Mutations in a minibinder against a DnaQ-family exonuclease

The target belongs to the family of DnaQ, the epsilon subunit of DNA polymerase III, and related 3'-5' exonucleases.

Target sequence: MAVITGLDVETTGLEFSDGHKIIELAIVMWDFPSMTVKAERVWRFNPERAISAKAQEIHGITYEELADKPLFAEFAPTISKILDVSDLVIAHNADFDIPFIKHELEQSALFPKVKSFCTMKNSRWATPLGKNSSLKELCFALGIEYDLDKAHGALYDVQVMMAAFKEAHRMGFFQSHLDAVKEQEALAA

Starting binder sequence: SREEWRRRKEELVEAFEAFMEDAIEFARENAENKRIPRILLKMWKRFYKQMRRRTRDDPEMREFLEEEFKKYYDEFIDLYYSMRRERRERRE

Modelled complex:
Amino acid sequence: MAVITGLDVETTGLEFSDGHKIIELAIVMWDFPSMTVKAERVWRFNPERAISAKAQEIHGITYEELADKPLFAEFAPTISKILDVSDLVIAHNADFDIPFIKHELEQSALFPKVKSFCTMKNSRWATPLGKNSSLKELCFALGIEYDLDKAHGALYDVQVMMAAFKEAHRMGFFQSHLDAVKEQEALAA
Amino acid sequence: SREEWRRRKEELVEAFEAFMEDAIEFARENAENKRIPRILLKMWKRFYKQMRRRTRDDPEMREFLEEEFKKYYDEFIDLYYSMRRERRERRE
């Protein structure tokens, strides 16, 4: 069995090089090829800094909600292990999420190997303009239900993204990435 | 001219509004068809191609078209999912 893992982060701002921190991490792990849930986790962290106004406008999370949460470092070994066992890591905008997570883990001297797949950059076929799709647009193109009441919930968005990945694969998209996961599964057997 | 340019922008917006009404009506009339998202996507792709041809010779108008398309398409998808939610609630 291989493991494919979807994830999403919320942060205090855009650039970790400006000292911004992860405040929320949602993870959905699936067994592959069954594509059934192995584990689901959501963490919130105290960033020990202010949240930029722009970031708060996007995710709606306040510092007050985070003040009594643990530091990212307290869970870094667990998060690093999850990434190390994942044969593929999926994010809707992986060029943002993956470097951010790696930066936080490096502060604890952890360096997981991550093979990633970005559903956003691989979704241009899903929009009429032929440009990157939002998660909502990707779901629409795939005929996947998107519950507007649950939208922007950390775990829900990852669950929906994983469902979109599964359906796109069924329709013949994303095959080269799953071929790599399938190859790694064969080697591990 | 500036006035001709403004007139062309207004014509594009009118085309978007007319297409939006047609697309919403089509979605409402065919709400039980599981293939409807694929058909709607094709309708939006065809509409974009038609509008792209009308702006072929004006890069700035092409940029305006693409920004308007993003706004209308996003709004349409929200309306589509709202209609599906309403249908589920009525059946319950």

All structures and binding effects described here are computed, not measured.

(1) The first candidate combines P37R, Y48M, D74V and D78N. In the starting binder, P37 rests against target F140 and G143, Y48 touches target L129, and both aspartates form salt bridges with target K136. The short version: likely much worse binding. No reliable pose emerges. Removing both acidic partners of K136 may contribute, but the mutations cannot be judged separately.

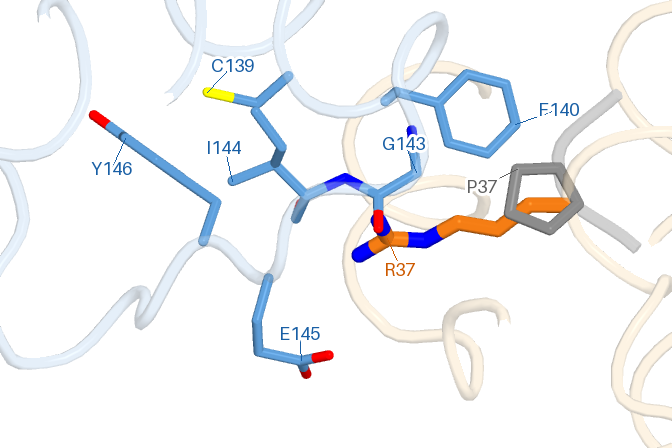
P37R near target F140 and G143, with the variant overlaid on the earlier pose; in the close-ups, old side chains are gray, new ones orange and target residues blue. Each close-up shows one of several predicted models, with close polar atoms joined by dashes; the text counts only contacts that most of the models share.

(2) L41V, F69Y, Y73F and D74E alter binder residues that touch the target at P128 and A141 (L41), P128 and L129 (F69), P128, E137 and F140 (Y73), and K136 (D74). Introduced into the incumbent, still the starting design, they produce a large predicted loss in binding. V41 trades P128 for F140, Y69 keeps the same partners, F73 loses E137, and E74 only grazes K136. The missing salt bridge and altered packing are both possible causes.

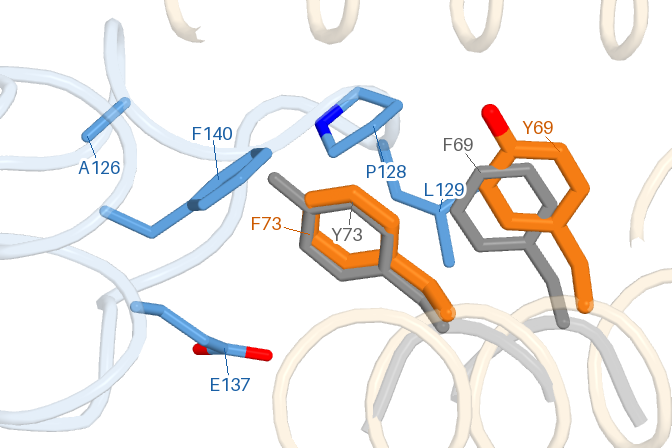
Y73F and F69Y beside target P128, L129, E137 and F140.

(3) P37S replaces the proline in binder helix 2 that lies against target F140 and G143. The variant's modelled grip on the target is tighter than before. S37 still touches F140 and adds a hydrogen bond to its backbone, which proline cannot donate. That bond plausibly outweighs the lost contacts with G143 and between binder W44 and target P128. This candidate becomes the incumbent.

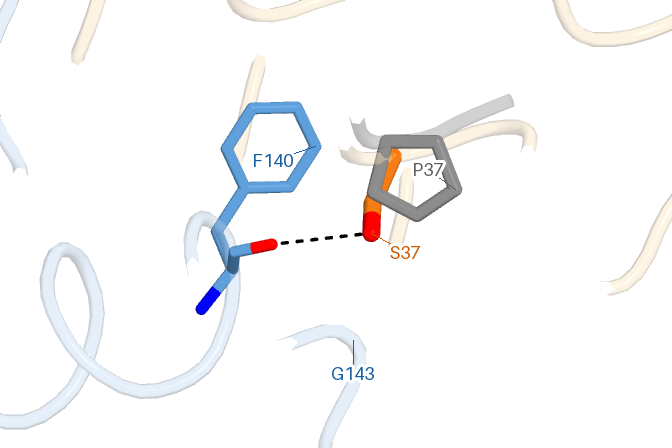
P37S beside target F140 and G143.

(4) Y73K replaces a ring in binder helix 3 that spans target P128, E137 and F140. In short, binding is likely much worse. The binder cannot be placed with confidence. Although lysine could in principle pair with E137, a flexible, charged chain is probably a poor substitute for a broad ring between the target's proline and phenylalanine.

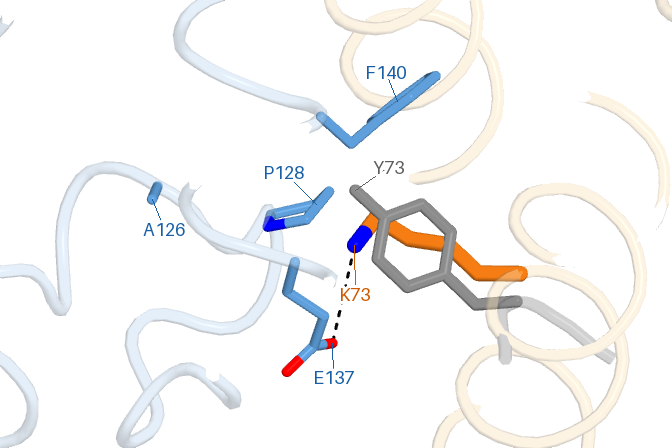
Y73K with target A126, P128, E137 and F140.

(5) Y81V shrinks a binder residue that contacts target K136, F140, E145, Y146 and L148 and hydrogen-bonds to the backbone of F140 and I144. In the incumbent, it produces a computed loss in binding. V81 reaches only L148, and binder R84 loses its salt bridge with target E145. Valine appears too small to fill this site.

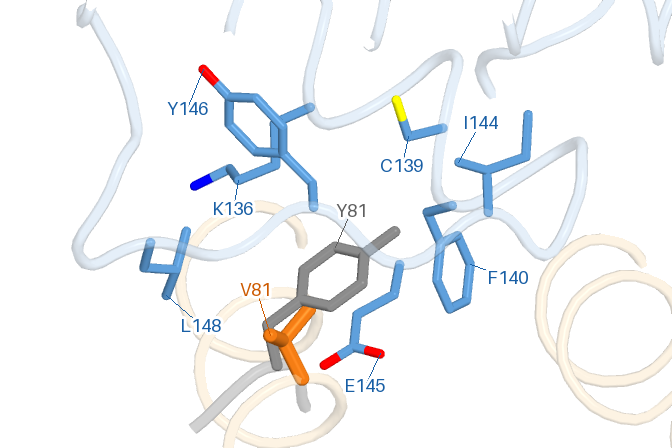
Y81V among target K136, F140, I144, E145, Y146 and L148.

(6) D78R reverses the charge of a binder residue that pairs with target K136 and touches L148. The predicted grip is no tighter or looser than before. R78 lies against K136 despite their like charges, so this salt bridge seems dispensable, perhaps because binder D74 still supplies one. The incumbent keeps D78.

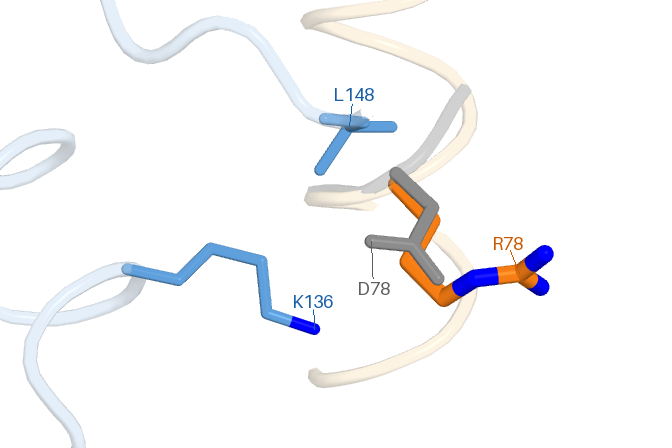
D78R beside target K136 and L148.

(7) This candidate combines R54E, I77L, Y81F and R85K. Binder R54 has no stable target contact, I77 touches target K136, E137 and F140, Y81 fills the site between F140 and L148, and R85 pairs with target D149. The short version: likely better binding. E54 stays clear of the target, and L77 keeps the same partners. F81 gives up the backbone hydrogen bonds but retains the packing and adds C139, while K85 bridges to both D147 and D149. Better ring packing or the added charge pair could explain the gain, though neither is isolated. All four mutations enter the incumbent.

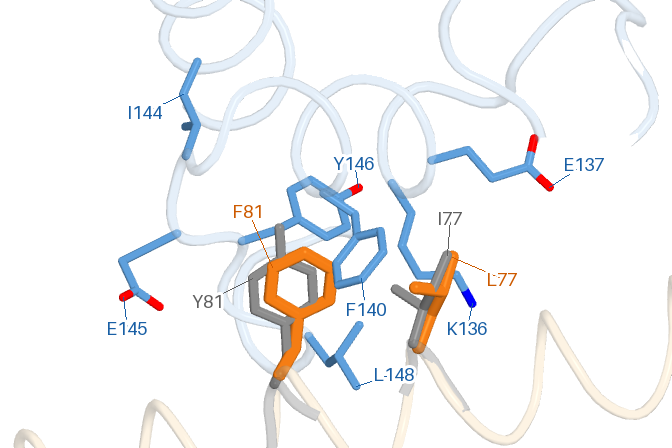
Y81F and I77L with target K136, E137, F140, E145, Y146 and L148.

(8) F76L, L77N, F81L and R88K all fall in binder helix 3, where F76, L77 and F81 surround target F140 and R88 pairs with target E145. Together they produce a large predicted loss in binding. The model finds no dependable pose. Shrinking two rings and making position 77 polar probably erodes the nonpolar cover around F140.

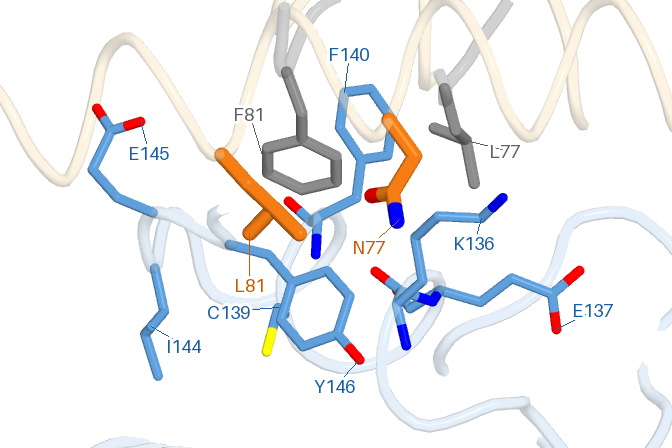
F81L and L77N near target K136, E137, F140 and Y146, with the variant overlaid on the earlier pose.

(9) Y48F removes the hydroxyl from a binder ring resting on target L129. The computed grip is essentially unchanged. F48 makes the same contact, suggesting that the hydroxyl contributes little. The incumbent retains Y48.

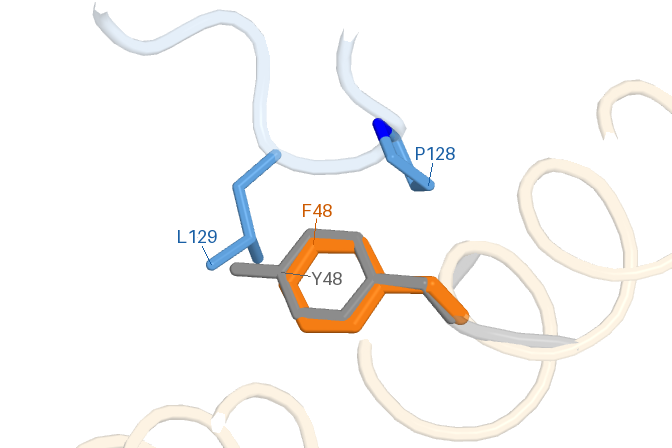
Y48F beside target P128 and L129.

(10) L40M, L41I, F76Y and F81I come next. Binder L40 and F76 touch target F140, L41 touches P128 and A141, and F81 extends from F140 to L148. In brief, binding is likely worse. M40 keeps F140 and I41 gains it, but Y76 disengages and I81 loses C139, F140 and E145. Binder K45 also loses a hydrogen bond that it makes to the backbone of target W125 in the incumbent. The decline is consistent with valine's effect at position 81, although the other mutations may share responsibility.

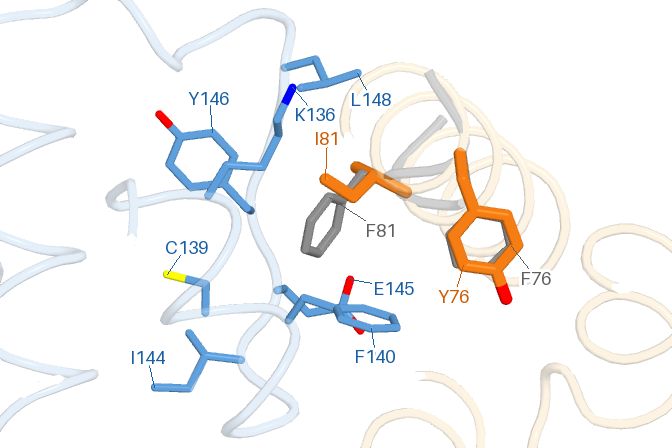
F81I and F76Y with target K136, C139, F140, E145, Y146 and L148.

(11) S82T adds a methyl group to a binder residue that only brushes target L148. Introduced into the incumbent, it produces no net change in predicted binding. T82 is equally peripheral, which probably explains the result, and it is not retained.

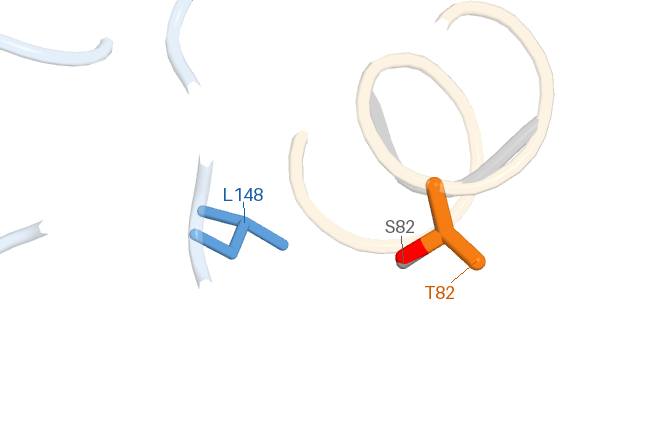
S82T near target L148.

(12) L40E, L41I, K45F and F81M change binder residues that meet the target at F140 (L40), P128 and A141 (L41), W125 and P128 (K45), and the stretch from K136 to L148 (F81). The variant's modelled grip is far looser than before. E40 leaves F140, I41 trades A141 for F140, F45 gains L129 but loses the W125 hydrogen bond, and M81 loses K136 and L148. The hydrogen bond from binder S37 and the salt bridge from binder R84 also disappear, though R84 now bonds to the backbone of target G143. A charge replacing nonpolar contact with F140 is one of several plausible causes.

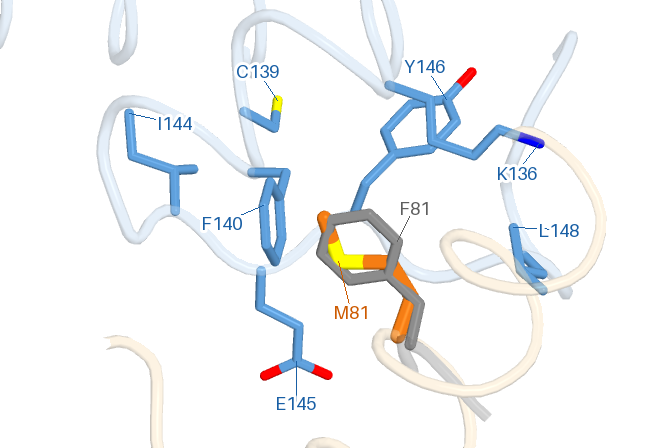
F81M among target K136, C139, F140, E145, Y146 and L148.

(13) Y48L substitutes an aliphatic side chain for the binder ring on target L129. The short version: likely no change. L48 touches both P128 and L129, while binder K45 loses its bond to target W125. Position 48 apparently accepts nonpolar contact without a ring. The incumbent stands.

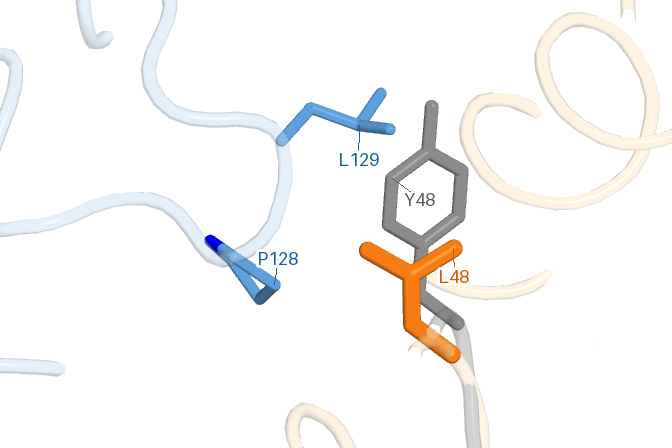
Y48L beside target P128 and L129.

(14) This candidate carries L41P, Y80A, F81L and K85E. Binder L41 touches target P128 and A141, Y80 and F81 flank target F140, and K85 pairs with target D147 and D149. Added to the incumbent, the set produces a large computed loss in binding. P41 and A80 touch only F140, L81 keeps only K136, and E85 places a negative charge beside both aspartates. Binder Y73 also slips off F140. Charge repulsion, reduced packing and a proline within helix 2 could each contribute.

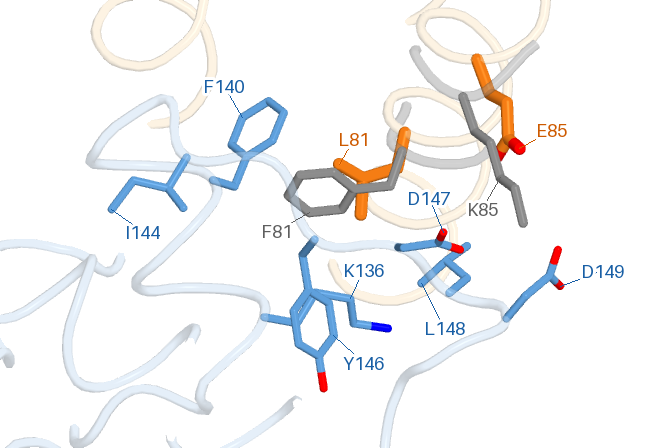
F81L and K85E with target K136, F140, Y146, D147, L148 and D149.

(15) L77W enlarges the binder residue seated against target K136, E137 and F140. The predicted grip is much looser than before. No trustworthy pose is obtained. Since isoleucine and leucine both fit here, the indole is probably too bulky to let the helices pack together.

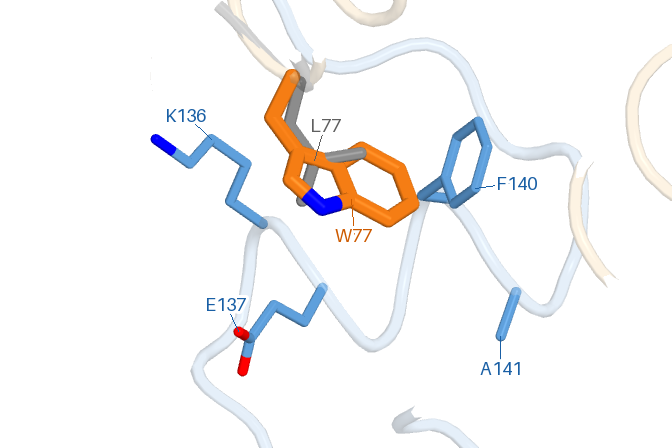
L77W near target K136, E137, F140 and A141, with the variant overlaid on the earlier pose.

(16) I24L, K34E, T55V and R91Q change binder residues that make no sustained contact with the target. In short, there is likely no change in binding. The replacements also stay off the interface, which presumably accounts for the result, and none is carried forward.

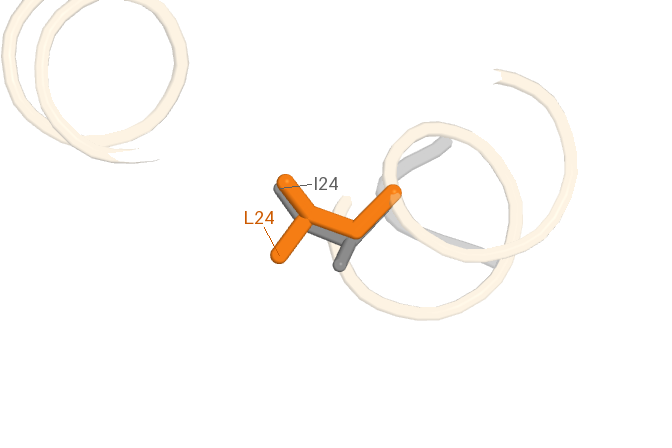
I24L, with no target residue close enough to be drawn.

The best design overall is candidate 7, which carries P37S, R54E, I77L, Y81F and R85K. It is predicted to bind better than the starting design, with a confidently modelled interface.

Final binder sequence: SREEWRRRKEELVEAFEAFMEDAIEFARENAENKRISRILLKMWKRFYKQMRRETRDDPEMREFLEEEFKKYYDEFLDLYFSMRKERRERRE

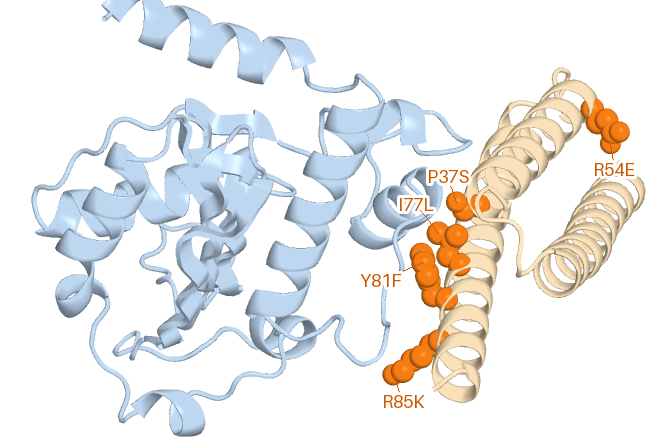
The final complex, with the target in pale blue, the binder in pale orange and side chains that differ from the start as orange spheres.

The predictions favor a binder that encloses target F140 in nonpolar side chains, here L40, Y73, F76, L77, Y80 and F81. Single mutations give the clearest guidance: position 37 prefers serine, which can bond to the F140 backbone, over proline; 73 favors its tyrosine over lysine; 77 suits a medium aliphatic residue; and 81 favors a large ring. Target P128 and L129 offer an adjoining nonpolar patch for binder L41, F69 and position 48, where tyrosine, phenylalanine and leucine perform alike.

Around this core, the favored design matches charges, with binder D74 facing target K136, R84 and R88 facing target E145, and K85 facing target D147 and D149. Support for these pairs is less direct, and the one at binder position 78 appears optional. The predictions argue against lysine at 73, tryptophan at 77 and valine at 81 and, on the weaker evidence of combined mutations, against other nonaromatic residues at 81, acids at 40 or 85, and proline at 41.